# Building a nanobody against an E62/H86/H87 surface: the substitutions, step by step

The residue to look at first is E62 of the target, a loop glutamate with two neighbouring histidines, H86 and H87, close by in the same site. The target is a Gfo/Idh/MocA family protein from *Weissella cibaria*; the family is best known for NAD(P)-dependent oxidoreductases. Everything here, both the structures and the verdicts on binding, was computed from models of the two proteins together, and none of it was measured.

Target sequence: MSLNWGIIGTGTIANEMAASLLAHQQPAMAVTARDQAKLTAFAEQYQIPKTYETVADLFADETIDAVYIATPHNTHFDFIKQALAHHKHVLAEKAITVSNEEYTIVRKLAQDAGLVLLEAMTPVHMPLFKRLRELINQGSLGQIKVINTTFGSHKPYDPKNRFLNLI

The binder is a nanobody. Residues in both chains are numbered sequentially along the sequences shown, not by an antibody scheme.

Starting binder: QVQLQESGGGLVQAGGSLRLSCTYSGQILRIYRLGWFRQAPGKERETVATILRLIDETQYADAVKGRFTISRDNAKDTVYLEMNSLKPEDTAVYYCASRVPQRGSPEFNNWGQGTQVTVSS

Backbone model:
């Protein structure tokens, strides 16, 4: 199953994600960012068919299955909440939220909606994109999963980890 | 599957108020959007108001803005339509509907049986 991705942000990390998706012949479906002057060039560079003036317009697009949030940390809570409320799976750059209270709220929203909420602890790569797709295809519920990749170590998945996200 | 049941319709004089209720059951955690729709005799069904299940994001038809309020009580699995300053042109069968996400589906995909609202002059 192929996911239609929306990208929020056009900074360095967003460029890496968009480039990775294009390189695997699965370009993102939509992009938005505050800097509207850069959006058209970004979309052309990565063959993204849709640009939106606001995040709200991107979230309202029902053809988008998942969003990648690569904006400053203080925007994450609001964008994650809106994306989940519009039934989008979420991949958010580190740090997913600025407080434990915010994290508890978005975790419950994702659990209630049967959606995947992942925090990218390293630069986005196709392994994280593939992992999100696998979680969605497995129908995992009520667990939030954190994928950690550090040089020289790799921990197996532990369902008792403090993150529960999927149904 | 989601099941929806409307109640609260009836006869009311112009300028009056009415509150419609809609309870939902079944696969309710998958409901993304709820709404009220209406169909007057000889007319197409039209959107009245919608609300997201998880946050207070609402939309209203122009004809009802400022007079109708959509709201929800997730503890009771119920969505409401508070109708004030009713006019004879608000006379219709009112339907509750839900949208469970389905890729490629353009419309609300679960419907109640409807409840009649009649506003007399």
């Amino acid at each position: 199953m192929s996911l239609n991705w929306g990208i929020i942000g056009t900074g360095t990390i967003a460029n890496e994600m968009a480039a990775s998706l294009l390189a695997h012949q699965q370009p993102a479906m939509a992009v938005t960012a505050r800097d509207q002057a850069k959006l058209t060039a970004f979309a052309e560079q990565y063959q993204i068919p849709k640009t939106y003036e606001t995040v709200a317009d991107l979230f309202a697009d029902e053809t988008i299955d998942a969003v990648y949030i690569a904006t400053p940390h203080n925007t994450h809570f609001d964008f994650i909440k809106q994306a989940l409320a519009h039934h989008k799976h979420v991949l958010a750059e580190k740090a997913i939220t600025v407080s434990n209270e915010e994290y508890t709220i978005v975790r419950k929203l994702a659990q209630d909606a049967g959606l995947v909420l992942l925090e990218a602890m390293t630069p986005v790569h196709m392994p994280l994109f593939k992992r999100l797709r696998e979680l969605i295809n497995q129908g995992s519920l009520g667990q939030i999963k954190v994928i950690n990749t550090t040089f020289g170590s790799h921990k197996p998945y532990d369902p008792k980890n403090r993150f529960l996200n999927l149904i | 599957q989601v099941q929806l049941q409307e109640s609260g319709g009836g006869l009311v004089q112009a300028g009056g108020s009415l509150r419609l209720s809609c309870t939902y059951s079944g696969q309710i955690l998958r409901i993304y959007r709820l709404g009220w729709f209406r169909q007057a005799p000889g007319k197409e069904r039209e959107t009245v108001a919608t609300i997201l299940r998880l946050i207070d994001e609402t939309q209203y038809a122009d004809a009802v803005k400022g007079r109708f309020t959509i709201s929800r009580d997730n503890a009771k699995d119920t969505v409401y339509l508070e109708m004030n300053s009713l006019k004879p042109e608000d006379t219709a069968v009112y339907y509750c509907a839900s949208r469970v996400p389905q890729r490629g589906s353009p419309e609300f995909n679960n419907w109640g049986q409807g409840t009649q609202v009649t506003v007399s002059s």

In the starting model, three binder residues reached E62: Y32 and R33 in CDR1, and R99 in CDR3. Y32 also packed on H86 and H87. In CDR2, L52, L54 and I55 covered a greasier patch around the target's A85 and L109, while E57 hydrogen-bonded to H86. In CDR3, P101 packed on H87, and R103 paired with the target's D65 and hydrogen-bonded to S2 and N4. Each step below was compared with the running best at that point.

## Y32->N, R53->W, P101->S, R103->Q

Together, these four substitutions gave a predicted loss, so the starting design remained the running best. Y32, P101 and R103 all had clear contacts to lose, whereas R53 in CDR2 only grazed the target's D112 and A113. The variant could not be placed reliably on the target, so its new contacts are unknown. One likely factor is that glutamine carries no charge to pair with D65, but with four changes at once the blame can't be assigned.

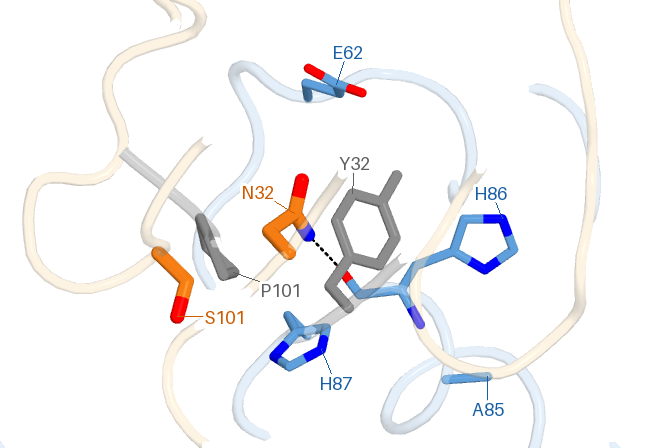
Close-up of Y32->N and P101->S, with the old side chains in gray, the new ones in orange and the target's E62, A85, H86 and H87 in blue. Each close-up shows one of several predicted models, with close polar atoms joined by dashes; a bond that most other predictions lack is treated as absent in the text.

## L29->S, F108->W

This pair brought a predicted gain, and both substitutions were carried forward. Neither explains it through its own contacts: residue 29 in CDR1 lightly touched D112 and A113 before and after, and residue 108 in CDR3 had no lasting contact either way. The changes appeared elsewhere. Y32 now hydrogen-bonded to H86 instead of E62 and no longer packed on H87, and R33 lost its salt bridge with E62. Why that should come out ahead is not clear from the contacts.

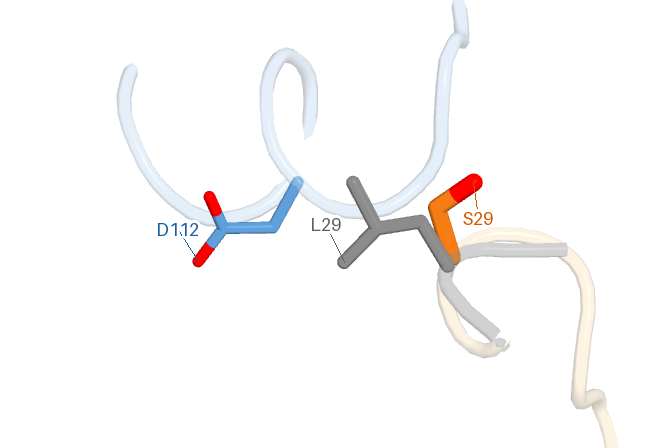
Close-up of L29->S beside the target's D112.

## Y32->I, R33->K, E57->P, R103->N

The modelled interaction became much weaker with these four, and none was kept. In the running best, Y32 packed on E62 and H86 and hydrogen-bonded to H86, E57 also hydrogen-bonded to H86, and R103 packed on T63 and paired with D65. R33 only brushed H86. No trustworthy placement emerged for the variant. Isoleucine and proline cannot offer the side-chain hydrogen bonds that tyrosine and glutamate made here, which probably contributed, though the four effects cannot be separated.

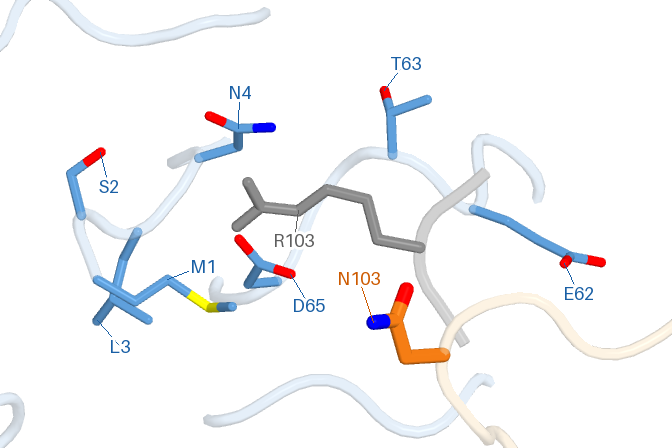
Close-up of R103->N, laid onto the earlier design's pose, near the target's S2, N4, T63 and D65.

## L52->N, R99->Y

A large predicted loss followed, and the running best stood. L52 in CDR2 had packed on A85 and H86, and R99 in CDR3 had formed a salt bridge with E62. The variant's own position on the target was too uncertain to read. The likely problem is a mismatch of character at both sites: a polar side chain facing A85, and an uncharged one facing a glutamate.

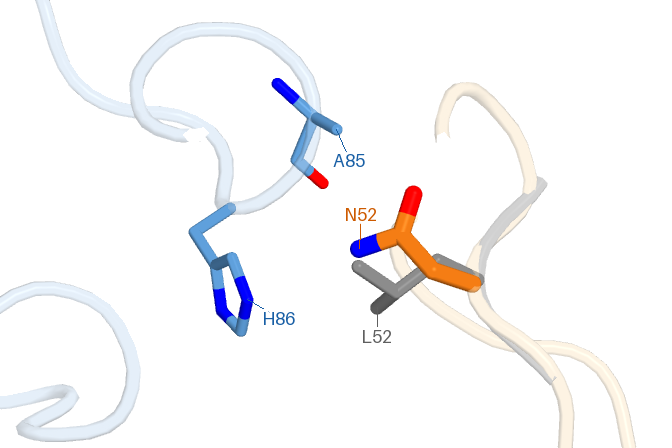
Close-up of L52->N, laid onto the earlier design's pose, with the target's A85 and H86.

## Y32->V, L52->V

This pair was also expected to hurt binding badly, and was dropped. Y32 had contacted E62 and H86, and L52 had covered A85 and H86. Valine is greasy, so polarity is not the issue at position 52; it is, however, smaller than leucine, and at position 32 it lacks tyrosine's ring and hydroxyl. Lost size is a reasonable inference for both, but the model gave no dependable view of the new contacts.

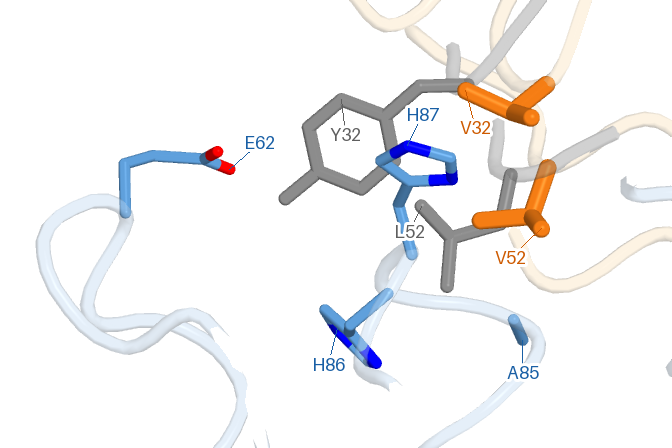
Close-up of Y32->V and L52->V with the target's E62, A85, H86 and H87.

## S29->A, Y32->N

The prediction was a loss, plain rather than large, and the running best did not change. This variant could be placed, which makes it more informative. A29 kept the same faint touch on D112 and A113 that S29 had. N32, by contrast, only skimmed A85, H86 and H87, where Y32 had packed on E62 and H86 and hydrogen-bonded to H86. The contacts therefore point towards position 32, probably because asparagine is smaller and has no aromatic ring, although the pair was never split.

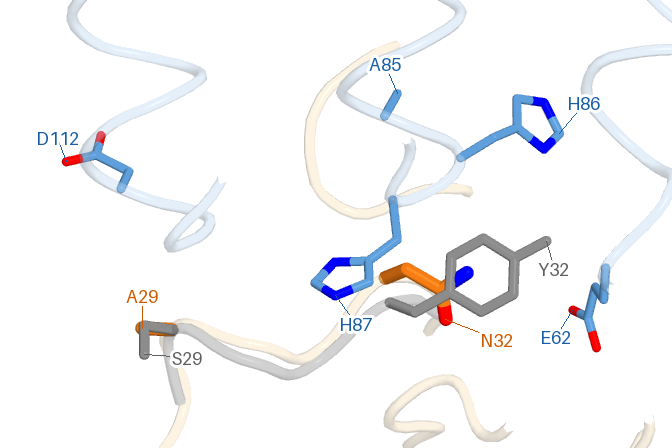
Close-up of Y32->N and S29->A with the target's E62, H86, H87 and D112.

## S29->R, L52->Y

Here the modelled interaction weakened greatly, and neither substitution was retained. S29 had little contact to lose, while L52 had packed on A85 and H86. Tyrosine is bulkier than leucine, so it may not have fitted the space L52 occupied. That is only an inference, since the variant had no reliable placement and R29 changed at the same time.

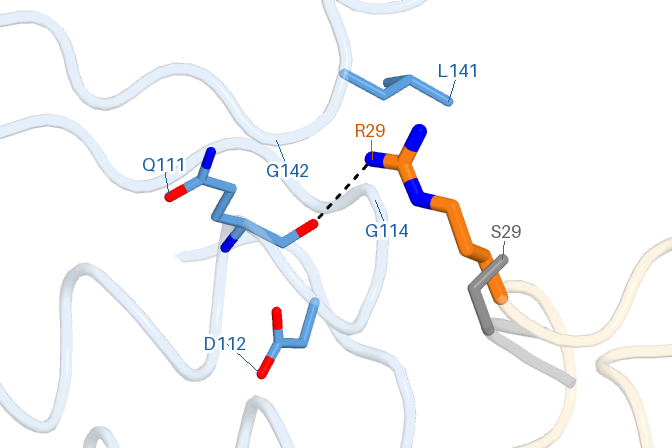
Close-up of S29->R with the target's Q111, D112, G114, L141 and G142.

## Y32->T, P101->L

The result was a large predicted loss, leaving the running best in place. Y32 had been holding E62 and H86, and P101 in CDR3 had been packing on H87. Threonine keeps a hydroxyl but has no aromatic ring, which suggests that a hydroxyl alone does not replace tyrosine. P101->L may have contributed too, and the uncertain model cannot tell the two apart.

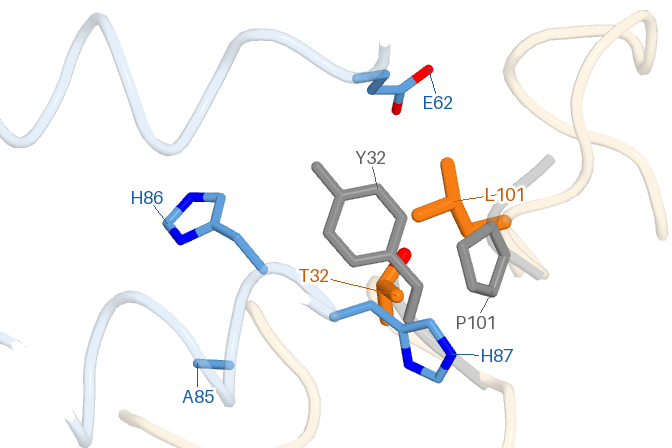
Close-up of Y32->T and P101->L with the target's E62, A85, H86 and H87.

## L52->V, R103->I

This combination was expected to hurt strongly and went no further. L52 had packed on A85 and H86; R103 had packed on T63 and formed a salt bridge with D65. Isoleucine has bulk but no charge, so the likeliest cost at position 103 is the lost partner for D65. Valine at 52 again came with a poor result, though again not on its own, and no new contacts could be read with confidence.

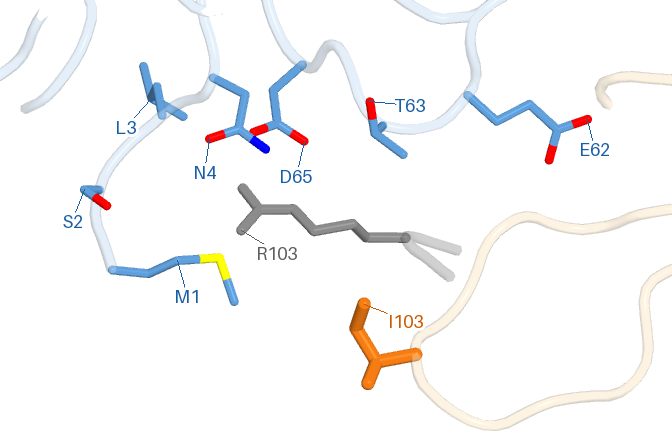
Close-up of R103->I, laid onto the earlier design's pose, near the target's S2, N4, T63 and D65.

## R33->K, R99->T

A large predicted loss came with this pair, and the running best was unchanged. R33 only grazed H86 at this stage, while R99 held a salt bridge with E62. Lysine keeps the positive charge at 33, but threonine removes it at 99, so the loss of charge opposite E62 is the more natural suspect. The variant could not be positioned well enough to check.

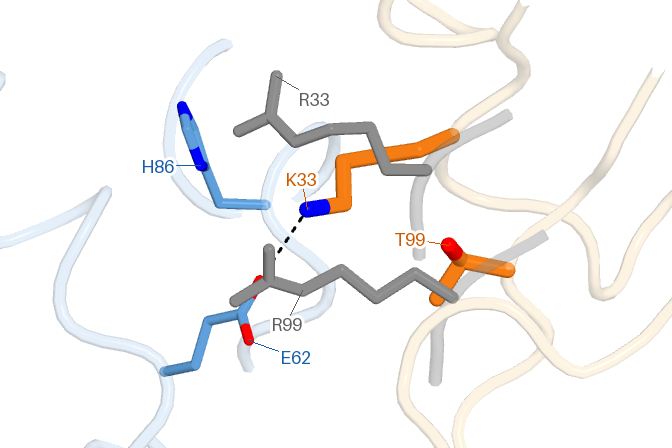
Close-up of R33->K and R99->T with the target's E62 and H86.

## L54->M, R103->H

The two together gave a predicted loss, less severe than the previous one, and were not kept. L54 in CDR2 had packed on A85, L109 and A113, and R103 had contacted T63 and D65. Methionine is still greasy, so L54->M looks the milder change. Histidine is mostly uncharged at neutral pH and would be a weaker partner for D65, but the model did not settle on a pose that could confirm this.

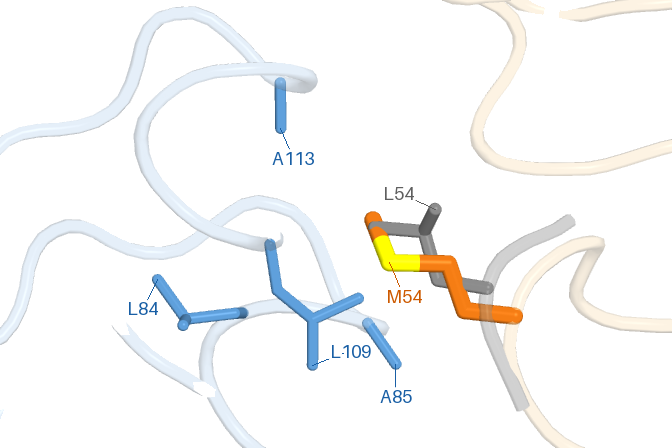
Close-up of L54->M with the target's L84, A85, L109 and A113.

## Y32->N, Q102->E

Binding was predicted to weaken, and the running best survived again. N32 packed on H87 but gave up Y32's contacts with E62 and H86. Q102 in CDR3 had lightly touched E62, and E102 had no lasting contact. Placing a negative side chain near the target's glutamate probably did not help, though how much each substitution cost is unknown.

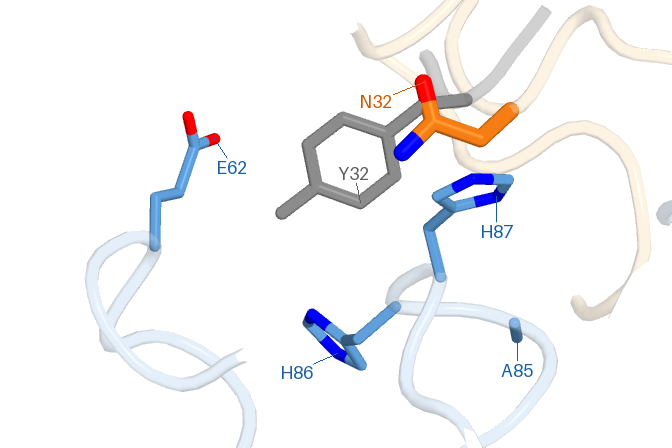
Close-up of Y32->N with the target's E62, A85, H86 and H87.

## L52->Q, Q102->Y

This pair came with a large predicted loss, and both substitutions were discarded. L52 had packed on A85 and H86, and Q102 had only skimmed E62. Glutamine is roughly leucine's length but polar, so it is probably a poor match for A85. The variant's placement was too doubtful to show what either new side chain did.

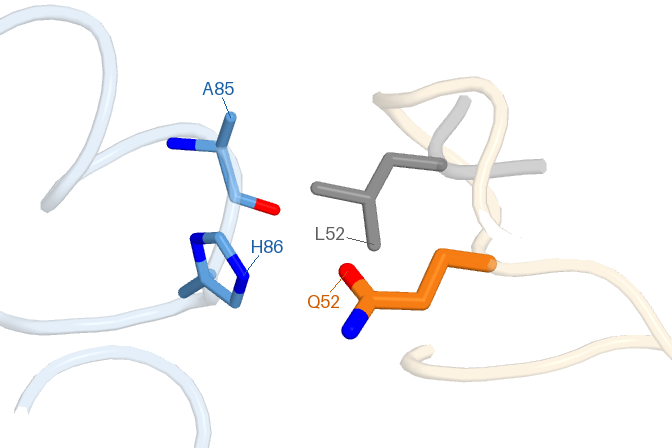
Close-up of L52->Q with the target's A85 and H86.

## R33->A, P101->R, S105->G, P106->T

These four together produced a predicted gain, and all were carried forward. Most of the visible change was at position 101. P101 had only packed on H87; R101 packed on E62 and H87, hydrogen-bonded to the backbone of E62, I64 and H87, and formed a salt bridge with D65. A positive side chain plausibly suits this acidic spot, even with the target's K88 close by. A33 and T106 made no lasting contact, and G105 still brushed E62 as S105 had. Elsewhere, the backbone of I31 gained a hydrogen bond to H87 and Y32 packed on H87 again, while L52 lost its packing on A85 and L54 its packing on L109. The gain belongs to the group, as no substitution was tested alone.

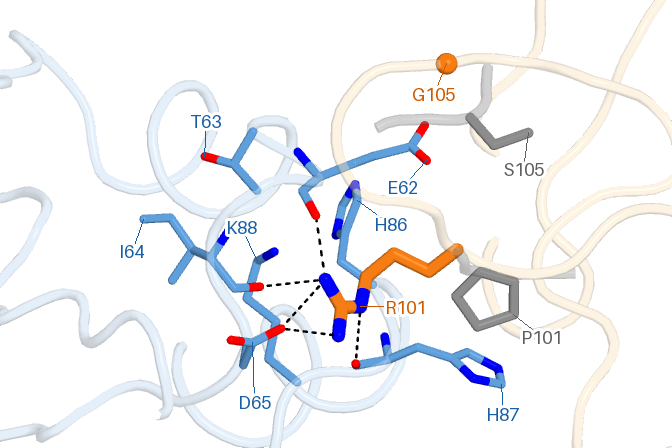
Close-up of P101->R and S105->G with the target's E62, I64, D65, H87 and K88.

## A33->K, N109->D

The modelled interaction became much stronger, and both substitutions joined the running best. Neither K33 in CDR1 nor D109 in CDR3 touched the target in any lasting way, and neither had the residue it replaced. What returned was packing by others: L52 on A85, L54 on L109 and R103 on T63. The contacts don't show how the two substitutions led to this, or which mattered more.

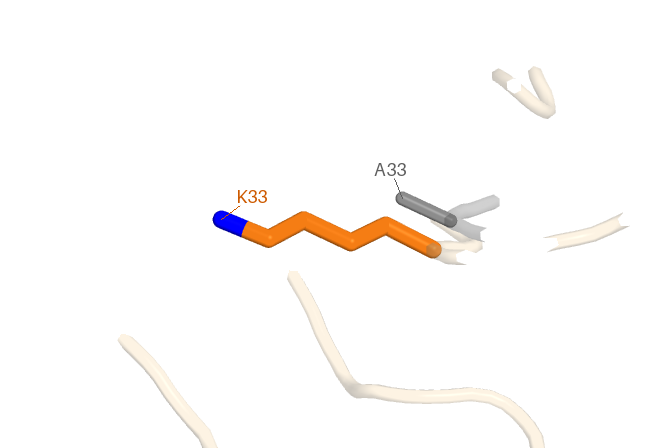
Close-up of A33->K, where no target residue is close enough to be drawn.

## R30->Y, R101->G

A large predicted loss resulted, and the running best was kept. Y30 in CDR1 packed on A113, where R30 had only grazed H87. G101 merely brushed H87, so the salt bridge with D65 and the backbone hydrogen bonds made by R101 were gone. K33 did gain a salt bridge with E62, and Y32 hydrogen-bonded to E62 instead of H86, but these did not make up the difference. Glycine has no side chain to do arginine's work, which is the likeliest reason, with R30->Y as a possible contributor.

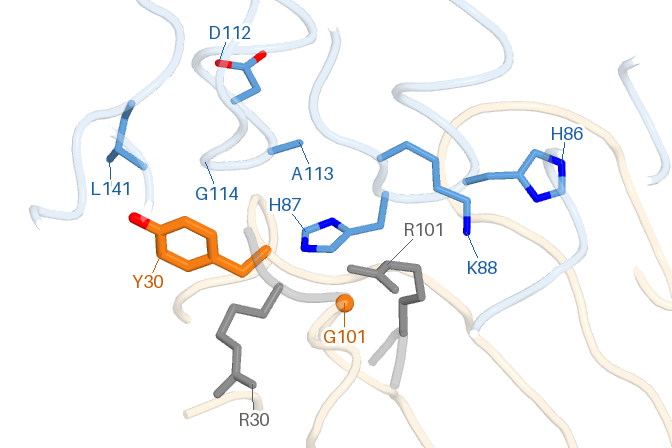
Close-up of R101->G and R30->Y with the target's H87, K88, D112 and A113.

## The design that came out ahead

The overall best was the running best from the A33->K, N109->D step. It was predicted to bind far better than the start, with a confidently modelled interface, and it differs by L29->S, R33->K, P101->R, S105->G, P106->T, F108->W and N109->D.

Final binder: QVQLQESGGGLVQAGGSLRLSCTYSGQISRIYKLGWFRQAPGKERETVATILRLIDETQYADAVKGRFTISRDNAKDTVYLEMNSLKPEDTAVYYCASRVRQRGGTEWDNWGQGTQVTVSS

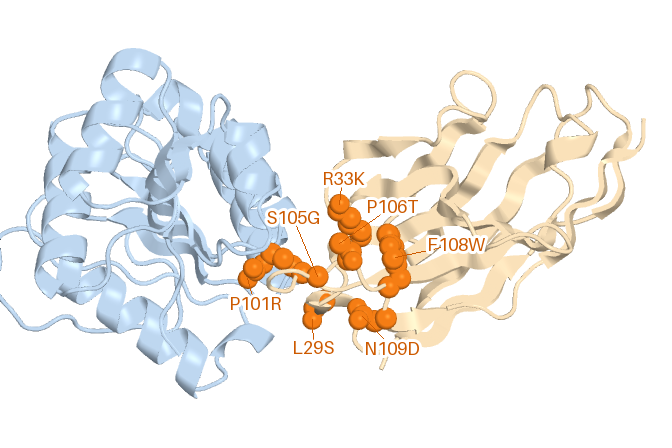
The whole final complex, with the target in pale blue, the binder in pale orange and the side chains that differ from the start as orange spheres.

## What this target wants from a binder

The predictions favor positive charge in CDR3, facing the target's acidic loop. R99 pairs with E62, and R101 and R103 both pair with D65. Every uncharged or mostly uncharged replacement tried at 99 and 103 came with a loss, always alongside another substitution. At 101, arginine arrived with a gain, while serine, leucine and glycine all appeared in losing combinations.

They also favor a tyrosine at position 32, beside E62, H86 and H87. Asparagine, isoleucine, valine and threonine all fared worse there, so neither a small polar side chain nor a greasy one without a ring looks like a good substitute. Again, none was tested alone.

In CDR2, position 52 appears to want leucine itself against A85 and H86: polar, smaller and bulkier replacements all came with large losses. L54 supports the same greasy patch, but its single test was shared with R103->H. E57 hydrogen-bonds to H86, and its only replacement, proline, was one of four changes.

Position 33 is harder to read. Lysine appeared in two losing combinations and then in the best design, so its partners or the surrounding sequence probably matter. The gains involving positions 29, 108 and 109 are also a reminder that a substitution with little or no direct contact can accompany a better prediction, without the model showing why.

What the predictions advise against is removing charge opposite E62 or D65, adding negative charge near E62, and trading away Y32 or L52.